# An antibody Fv against urease subunit gamma

The surface covered by the binder on urease subunit gamma, from *Ureaplasma parvum* serovar 3, had two adjoining parts: a group of helices and a stretch of β-strands. Both presented a mixture of hydrophobic, polar and charged side chains to the binder, an antibody Fv. All structures and binding outcomes here came from a prediction model, and none was measured in an experiment.

Target sequence: MNLSLREVQKLLITVAADVARRRLARGLKLNYSEAVALITDHVMEGARDGKLVADLMQSAREVLRVDQVMEGVDTMVSIIQVEVTFPDGTKLVSVHDPIYK

Starting design: VH: QVQLVQSGAEVKKPGASVKVSCKASGYTFTRHWMNWVRQAPRQGLEWMGMIIPQSGYTRYAQKFKDRVTMTRDTSTSTVYMELSSLRSEDTAVYYCARGYIDFIIYYIDYWGQGTLVTVSS VL: DIVMTQTPLSLSVTPGQPASISCRSSESALDFLGLPLFYWYLHKPGQPPQLLIYLASFRYSGVPDRFSGSGSGTDFTLKISRVEAEDVGVYYCMQHLGSINTFGGGTKVEIK

Here is the predicted structure of the unmutated complex.
Amino acid sequence: MNLSLREVQKLLITVAADVARRRLARGLKLNYSEAVALITDHVMEGARDGKLVADLMQSAREVLRVDQVMEGVDTMVSIIQVEVTFPDGTKLVSVHDPIYK
Amino acid sequence: QVQLVQSGAEVKKPGASVKVSCKASGYTFTRHWMNWVRQAPRQGLEWMGMIIPQSGYTRYAQKFKDRVTMTRDTSTSTVYMELSSLRSEDTAVYYCARGYIDFIIYYIDYWGQGTLVTVSS
Amino acid sequence: DIVMTQTPLSLSVTPGQPASISCRSSESALDFLGLPLFYWYLHKPGQPPQLLIYLASFRYSGVPDRFSGSGSGTDFTLKISRVEAEDVGVYYCMQHLGSINTFGGGTKVEIK
């Protein structure tokens, strides 16, 4: 399989987000990579669903609470940004301090 | 064609403030970041901070956080950097530089022509 | 604070000979997927800086293939297989971590 860098990154995010969901369901806390991947996947899927940028910026901050991540991960994740294609065009989604207390 | 056009050179006295503008064209202004980088005479490149034009979010280098303010005007595709309480060591060429985003891939690719700010007593 | 150490500070090269510049970071420059957020710039006299290499090893558009980047973790190298007169200037490494960019101190390359 010969994938572009962009395609590889999207696959890695999807797999890491699926792993993160299974770990949360088991009561495990997420590490840094899992937390960023899960929130990034939320933004990617919401864009595909045609949700508004403003709505995604808000809903992405509701995906993970601080008690669902390993100690310090909430401060390590200060910003997540993703340039994604919506039905009406390509837009930047920027999520500041996404892990909710 | 991407262009970043900066305001002209300025001469300031110590204790004053300076505000440098950077007008962007040739791309969707709100899709990417904007950085400010300076170079003092015979010194290296020094990152000062960034702004995300889409949201107005800023992050500043620790050295400058008490003296720098970055803003933008999306209607004119322009970013601004204001540096206050100027000292002679703030004499430098100040650059705006685009932080290009493609999905999650980031790099700084286009730079403005530079703005010389001279602080002399 | 992240410290970026470039070596050598200056380099005098015979035209057509190879050159190698090293950069060491005090912190790993990997993103959440393990991709190195590491970059090389050339600053020629009288011009703004220009991007050569992004993500440690990818050449930016229009950069000649005599430029190559390598490395991982905290140690990175820029190589020029055959130095030409237009390659004169100061080379900077840069690291992107979080929303912060940090430049190395620079390496001046001259033709002898």

Binder residues are marked VH or VL, and unmarked residues belong to the target. Numbering runs sequentially along each chain and follows no antibody scheme. In each round, a script mutated the working design, meaning the best one so far.

## CDR-H3 near Arg6 and Glu83

Round 1 combined VH Ile101→Met, VH Asp102→Glu and VL Asp31→Glu. VH Ile101 had rested against Gln81 and Leu92, VH Asp102 had formed a salt bridge with Arg6 while lying near Glu83, and VL Asp31 had grazed Gln9. The model's guess was that binding stayed about the same, so the mutations were not kept. VH Glu102 retained the salt bridge without the close like charge, and VL Glu31 made a backbone hydrogen bond with Ser33, but VH Met101 hardly reached Gln81. Gains and losses may have cancelled.

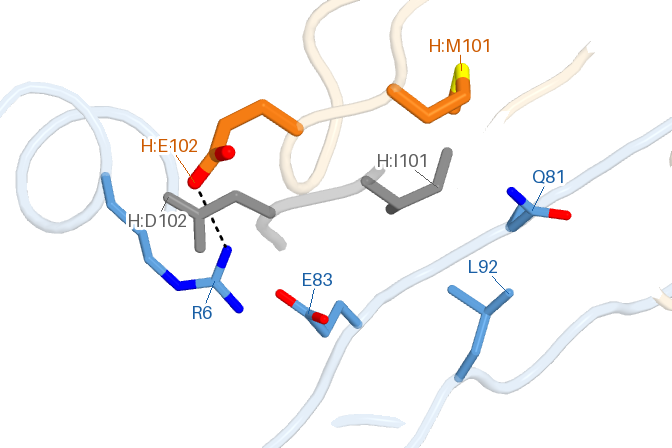
VH Asp102→Glu and VH Ile101→Met are shown with old side chains in gray, new ones in orange, and target Arg6, Gln81, Glu83 and Leu92 in blue. Here and below, any dashes link polar atoms that lie close in one sampled model; the text follows the consensus of the predictions, so the two can differ.

Round 2 tried VH Asp102→Glu again, beside Arg6 and Glu83, with VL Leu97→Val and VL Ser99→Gly in CDR-L3. VL Leu97 had made no lasting contact, and VL Ser99 had only brushed Ile79. Versus the working design, this variant was predicted to bind better, and it took over. VH Glu102 touched Arg6 and Glu83 only lightly, and neither new VL residue engaged the target. Easing repulsion from Glu83 may have been worth more than the salt bridge, although the VL mutations could have acted indirectly.

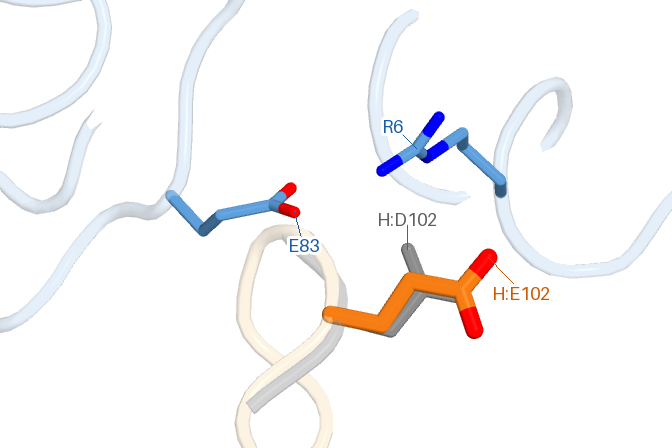
VH Asp102→Glu is shown with target Arg6 and Glu83.

## The VH loops over the strands

Round 3 paired VH Tyr57→Ile in CDR-H2 with VH Glu102→Tyr. The old tyrosine had lain against Ile79 and His96, and the glutamate had skirted Arg6 and Glu83. With these on the binder, predicted binding went down, and both were dropped. VH Ile57 held His96 but lost Ile79, while VH Tyr102 leaned on Arg6. Either the smaller side chain at VH 57 or the loss of negative charge near Arg6 could have been responsible.

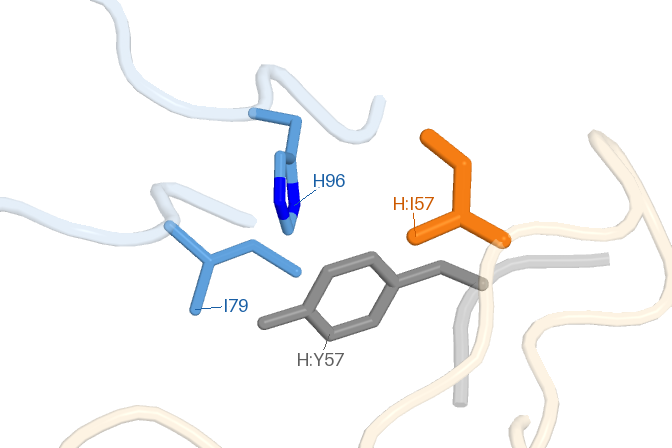
VH Tyr57→Ile is shown with target Ile79 and His96.

Round 4 introduced VH Trp33→Leu in CDR-H1 and VH Ser55→Asp in CDR-H2. The tryptophan had packed against Gln81 and hydrogen-bonded to it, and the serine had hydrogen-bonded to His96. This variant was a stronger predicted binder and became the working design. VH Leu33 still met Gln81, without the hydrogen bond, and VH Asp55 kept the bond to His96. A carboxylate may have suited the histidine better than a hydroxyl, but the two mutations were not separated.

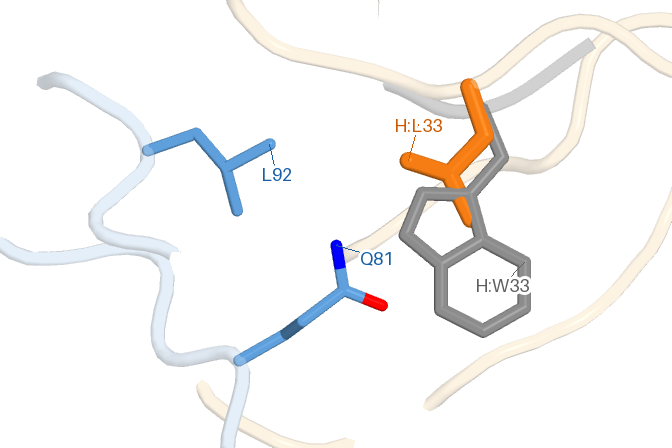
VH Trp33→Leu is shown with target Gln81 and Leu92.

## The helical face

Round 5 made VH Arg59→Gln and VL Phe32→Pro. The arginine had just reached Ser78, whereas the CDR-L1 phenylalanine had nestled among Ile13, Tyr32, Val36 and Ala37. Carrying both, the binder formed a far weaker modelled interaction, and the pair was discarded. VL Pro32 kept the backbone hydrogen bond with Ser33 but lost Ile13 and Ala37, and VH Gln59 had no stable contact. Proline was probably too small to cover this hydrophobic patch.

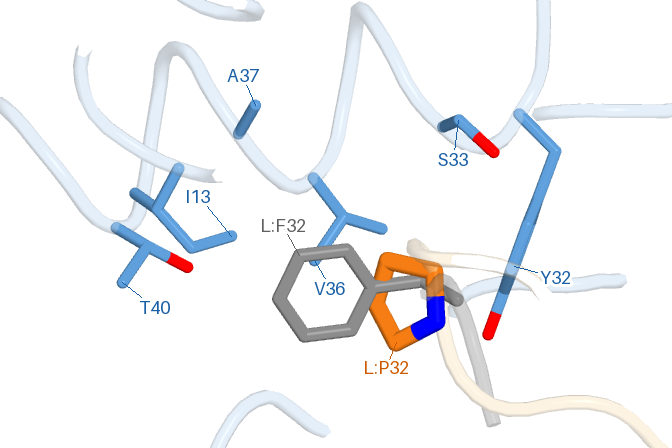
VL Phe32→Pro is shown with target Ile13, Tyr32, Ser33, Val36, Ala37 and Thr40.

Round 6 tested VL Phe58→Asn in CDR-L2 and VL His96→Ser in CDR-L3. The phenylalanine had covered Leu5, and the histidine had had no regular partner on the target. The prediction was that the pair weakened binding, so the working design stood. VL Asn58 scarcely met Leu5, and VL Ser96 made no steady contact. A small polar amide was plausibly a poor match for leucine.

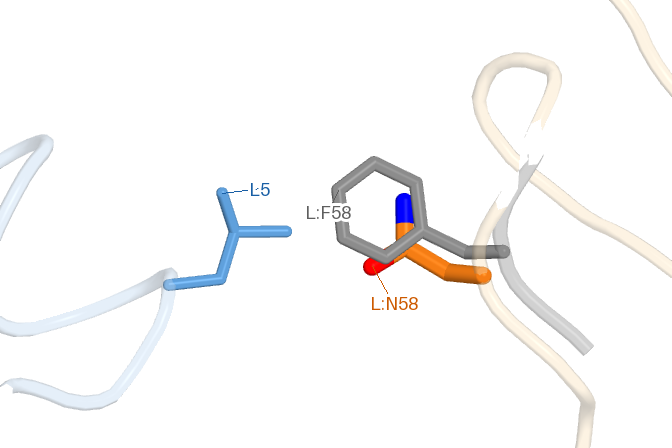
VL Phe58→Asn is shown with target Leu5.

Round 7 repeated VL His96→Ser alongside VH Ile104→Thr, at a CDR-H3 position that had pressed against Gln9. Compared with the working design, the result was computed to bind worse and was set aside. VH Thr104 hydrogen-bonded to Gln9 and touched Val82, so the contacts alone did not explain the decline. Burying a hydroxyl may have been costly, or the VL mutation shared with round 6 may have hurt both times.

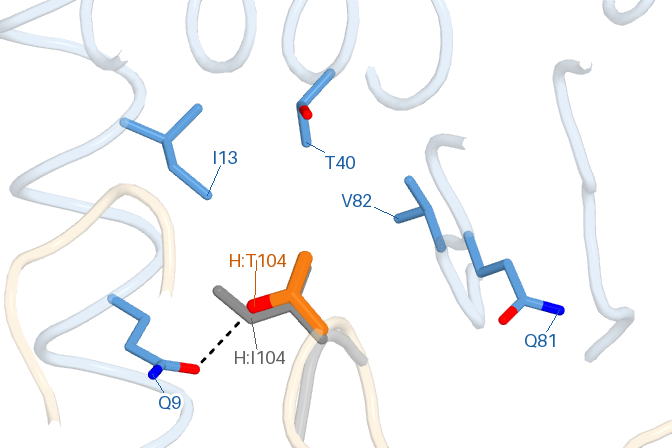
VH Ile104→Thr is shown with target Gln9, Ile13, Thr40, Gln81 and Val82.

Round 8 brought VH Ile101→Trp and VL Leu33→Met. The isoleucine had contacted Gln81 and Leu92, and the CDR-L1 leucine had sat on Gln9, Leu12 and Ile13. With this pair on the binder, predicted binding fell steeply, and neither was kept. VH Trp101 met the same partners, and VL Met33 traded Ile13 for Leu5. Elsewhere, VH Leu33 lost Gln81 and VL Phe32 lost Tyr32, suggesting that the bulkier or longer side chains displaced their neighbours.

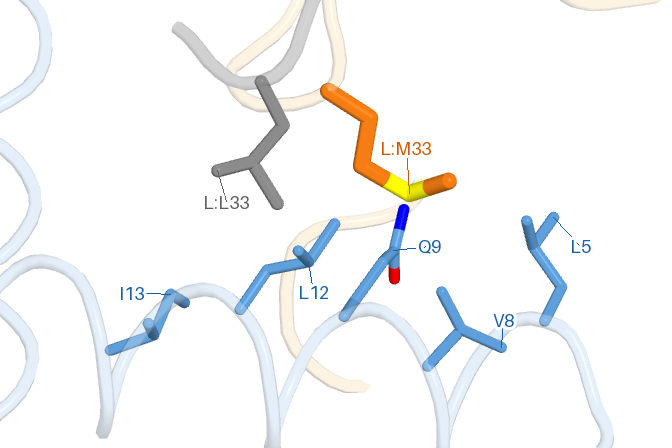
VL Leu33→Met is shown with target Leu5, Val8, Gln9, Leu12 and Ile13.

## Where helices and strands meet

Round 9 applied two reversions, VH Asp55→Ser and VH Glu102→Asp. The aspartate had bonded to His96, and the glutamate had lightly touched Arg6 and Glu83. As a variant of the working design, this was a much weaker predicted binder and was rejected. VH Ser55 lost the His96 bond, while VH Asp102 regained both the Arg6 salt bridge and its closeness to Glu83. This supported the value of at least one of the earlier mutations and suggested that a salt bridge need not pay off beside a like charge.

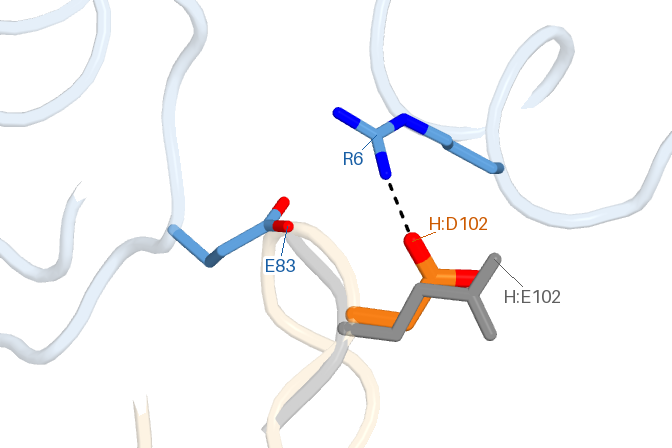
VH Glu102→Asp is shown with target Arg6 and Glu83.

Round 10 combined VH Arg31→Trp, VH Phe103→Val and VL Phe32→Leu. VH Arg31 had formed a salt bridge with Glu83 and lain along Thr90 and Lys91. VH Phe103, in CDR-H3, had been surrounded by Arg6, Gln9, Lys10, Ile13, Met44 and Val82, its backbone hydrogen-bonded to Glu83. VL Phe32 had covered the patch around Val36. Carrying all three, the binder had a far weaker computed interaction and was not retained. The model could not place it reliably, so new contacts were unknown. Removing two well-packed rings was a likely cause, though the lost arginine may have contributed.

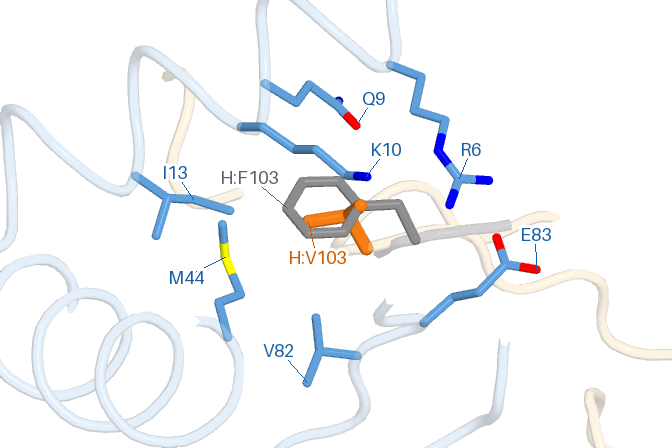
VH Phe103→Val is shown with target Arg6, Gln9, Lys10, Ile13, Met44, Val82 and Glu83.

Round 11 altered the same two rings with VH Phe103→Trp and VL Phe32→Leu, and added VH Ile105→Val, where isoleucine had touched Leu5 and Gln9. The model's estimate was that binding weakened greatly, and the working design was unchanged. Again no dependable arrangement emerged. The pocket may have fitted phenylalanine better than either a smaller or a larger residue, but both rounds also carried VL Phe32→Leu, so neither isolated VH 103.

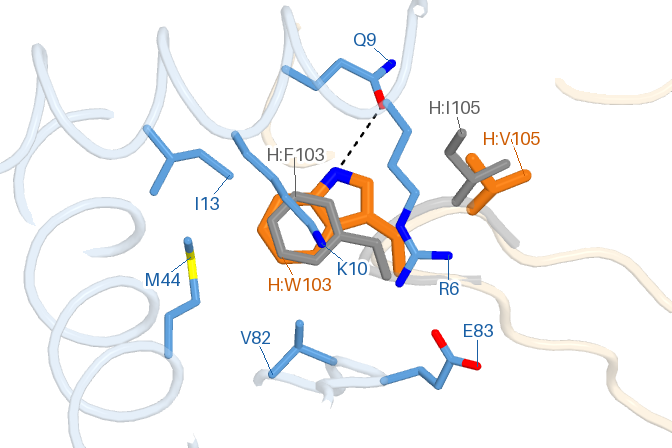
VH Phe103→Trp and VH Ile105→Val are shown with target residues including Gln9, Ile13, Met44 and Val82.

## Around Gln81, Val82 and Leu92

Round 12 made VH Ile52→Gln and VL Asp31→His. The CDR-H2 isoleucine had loosely bordered Ile79, Gln81, Leu92, Ser94 and His96, and the aspartate had grazed Gln9. Against the working design, the pair was predicted to bind far worse and was dropped. VH Gln52 gained hydrogen bonds to Gln81 and Ser94, and VL His31 brushed Tyr32 and Ser33. However, VH Asp55 lost its bond to His96 and VH Arg31 its salt bridge, so the new bonds may have come at the expense of better ones.

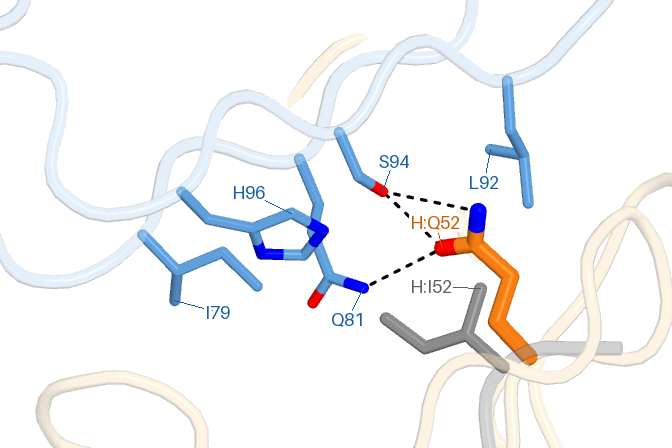
VH Ile52→Gln is shown with target Ile79, Gln81, Leu92, Ser94 and His96.

Round 13 tested VH Arg31→Ser and VH Ile104→Val. The CDR-H1 arginine had engaged Glu83, Thr90 and Lys91, and the isoleucine had rested on Gln9. With these on the binder, predicted binding went up slightly, and both entered the working design. VH Ser31 kept only glancing contacts, while VH Val104 packed against Gln9, Ile13 and Val82. Valine may have settled a little more easily between helix and strand, and the Glu83 salt bridge appeared dispensable.

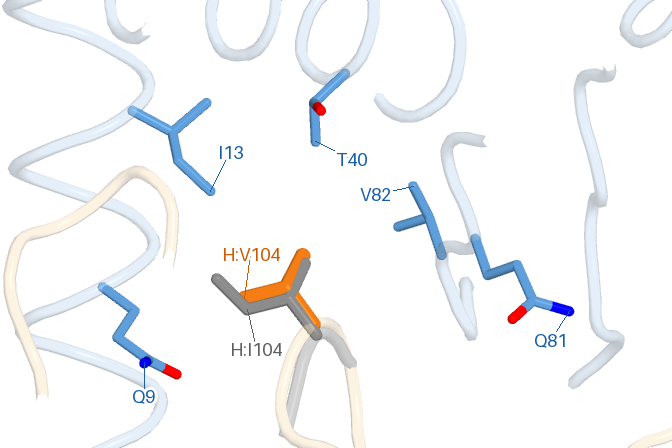
VH Ile104→Val is shown with target Gln9, Ile13, Thr40, Gln81 and Val82.

Round 14 introduced VH Asp55→Thr, VH Ile101→Thr and VL Leu33→Ser. The aspartate had bonded to His96, the isoleucine had met Gln81 and Leu92, and the leucine had covered Gln9 and Ile13. This variant was a far weaker binder in the prediction and was discarded. Its position on the target was uncertain. Making two hydrophobic contacts polar while removing the charge beside His96 probably took away too much at once.

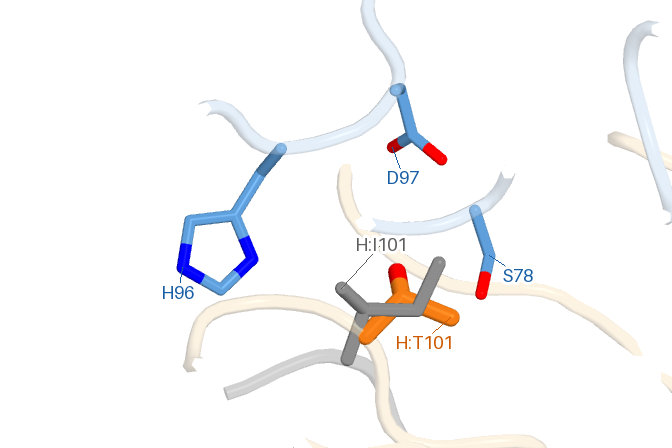
VH Ile101→Thr is shown with target Ser78, His96 and Asp97, the old binder having been laid onto the new pose.

Round 15 combined VH His32→Tyr, VH Ile101→Leu and VH Val104→Gly. The histidine had skimmed Glu83 and Leu92, the isoleucine had lain on Gln81 and Leu92, and the valine had spanned Gln9, Ile13 and Val82. Carrying these, the binder was expected to interact far more weakly, and none was kept. No trustworthy pose was available to explain why. Glycine may have left a cavity and loosened CDR-H3, though the other mutations could also have mattered.

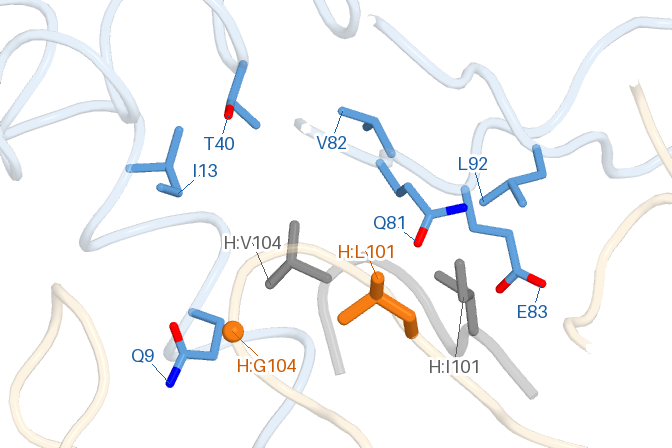
VH Ile101→Leu and VH Val104→Gly are shown with target residues including Gln9, Ile13, Gln81, Val82 and Leu92.

## The margins at Leu5 and Ser94

Round 16 paired VH Val104→Ile, among Gln9, Ile13 and Val82, with VL Phe58→Asn, where the ring had covered Leu5. The model's guess was that this weakened binding, so the working design remained. VH Ile104 made the same contacts as valine, while VL Asn58 again nearly let go of Leu5. Together with round 6, this pointed to the lost ring as the likelier cause.

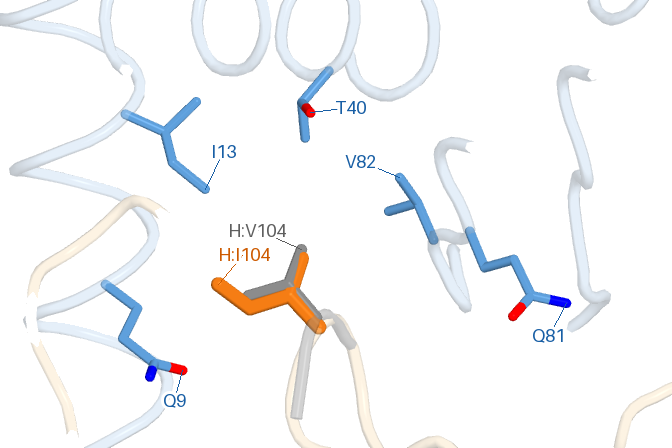
VH Val104→Ile is shown with target Gln9, Ile13, Thr40, Gln81 and Val82.

Round 17 made VH Gln54→Met and VL Leu33→Val. The CDR-H2 glutamine had hydrogen-bonded to Ser94 and the backbone of Leu92, and the leucine had touched Gln9 and Ile13. Versus the working design, the variant was predicted to bind far worse and was rejected. VH Met54 lay against Val53 without either bond, VL Val33 exchanged Ile13 for Leu12, and neighbouring VL Phe32 lost its hold on Tyr32 and Ser33. The cost may have come from both sides of the interface.

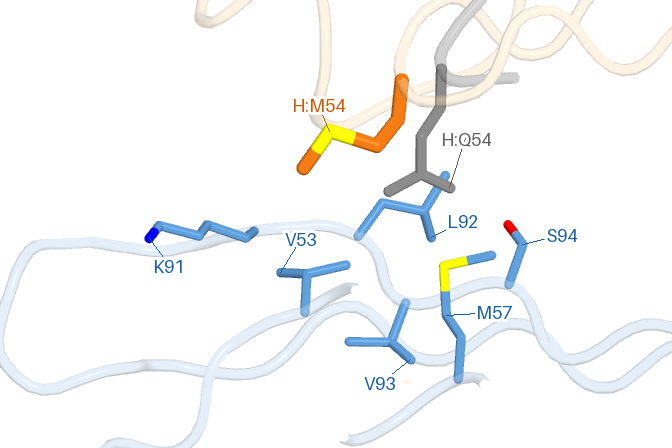
VH Gln54→Met is shown with target Val53, Met57, Lys91, Leu92, Val93 and Ser94.

## The whole interface

The best design overall came from round 13 and was predicted to bind far better than the start, with a confidently modelled interface. In VH it carried Arg31→Ser, Trp33→Leu, Ser55→Asp, Asp102→Glu and Ile104→Val, and in VL it carried Leu97→Val and Ser99→Gly.

Final design: VH: QVQLVQSGAEVKKPGASVKVSCKASGYTFTSHLMNWVRQAPRQGLEWMGMIIPQDGYTRYAQKFKDRVTMTRDTSTSTVYMELSSLRSEDTAVYYCARGYIEFVIYYIDYWGQGTLVTVSS VL: DIVMTQTPLSLSVTPGQPASISCRSSESALDFLGLPLFYWYLHKPGQPPQLLIYLASFRYSGVPDRFSGSGSGTDFTLKISRVEAEDVGVYYCMQHVGGINTFGGGTKVEIK

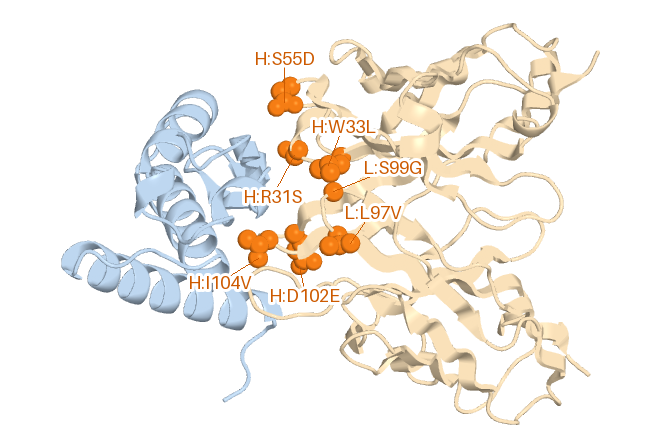
The final complex is shown with the target in pale blue, the binder in pale orange, and side chains that differ from the start as orange spheres.

Because mutations always came in groups, preferences at single positions remained inferences. On the helices, the predictions favored hydrophobic coverage: phenylalanine at VH 103 in the pocket by Met44 and Val82, at VL 32 over Val36, and at VL 58 on Leu5. Leucine at VL 33, valine at VH 104 and isoleucine at VH 105 filled in around these rings.

On the strands, they favored isoleucine at VH 101 against Gln81 and Leu92, glutamine at VH 54 bonding to Ser94 and the Leu92 backbone, and aspartate at VH 55 with tyrosine at VH 57 beside His96. At VH 102, near both Arg6 and Glu83, glutamate was preferred.

The changes to avoid, by these predictions, were replacing the three phenylalanines, making the aliphatic contacts polar, much bulkier or much smaller, and adding a hydrogen bond or salt bridge at the price of nearby repulsion or disturbed neighbours.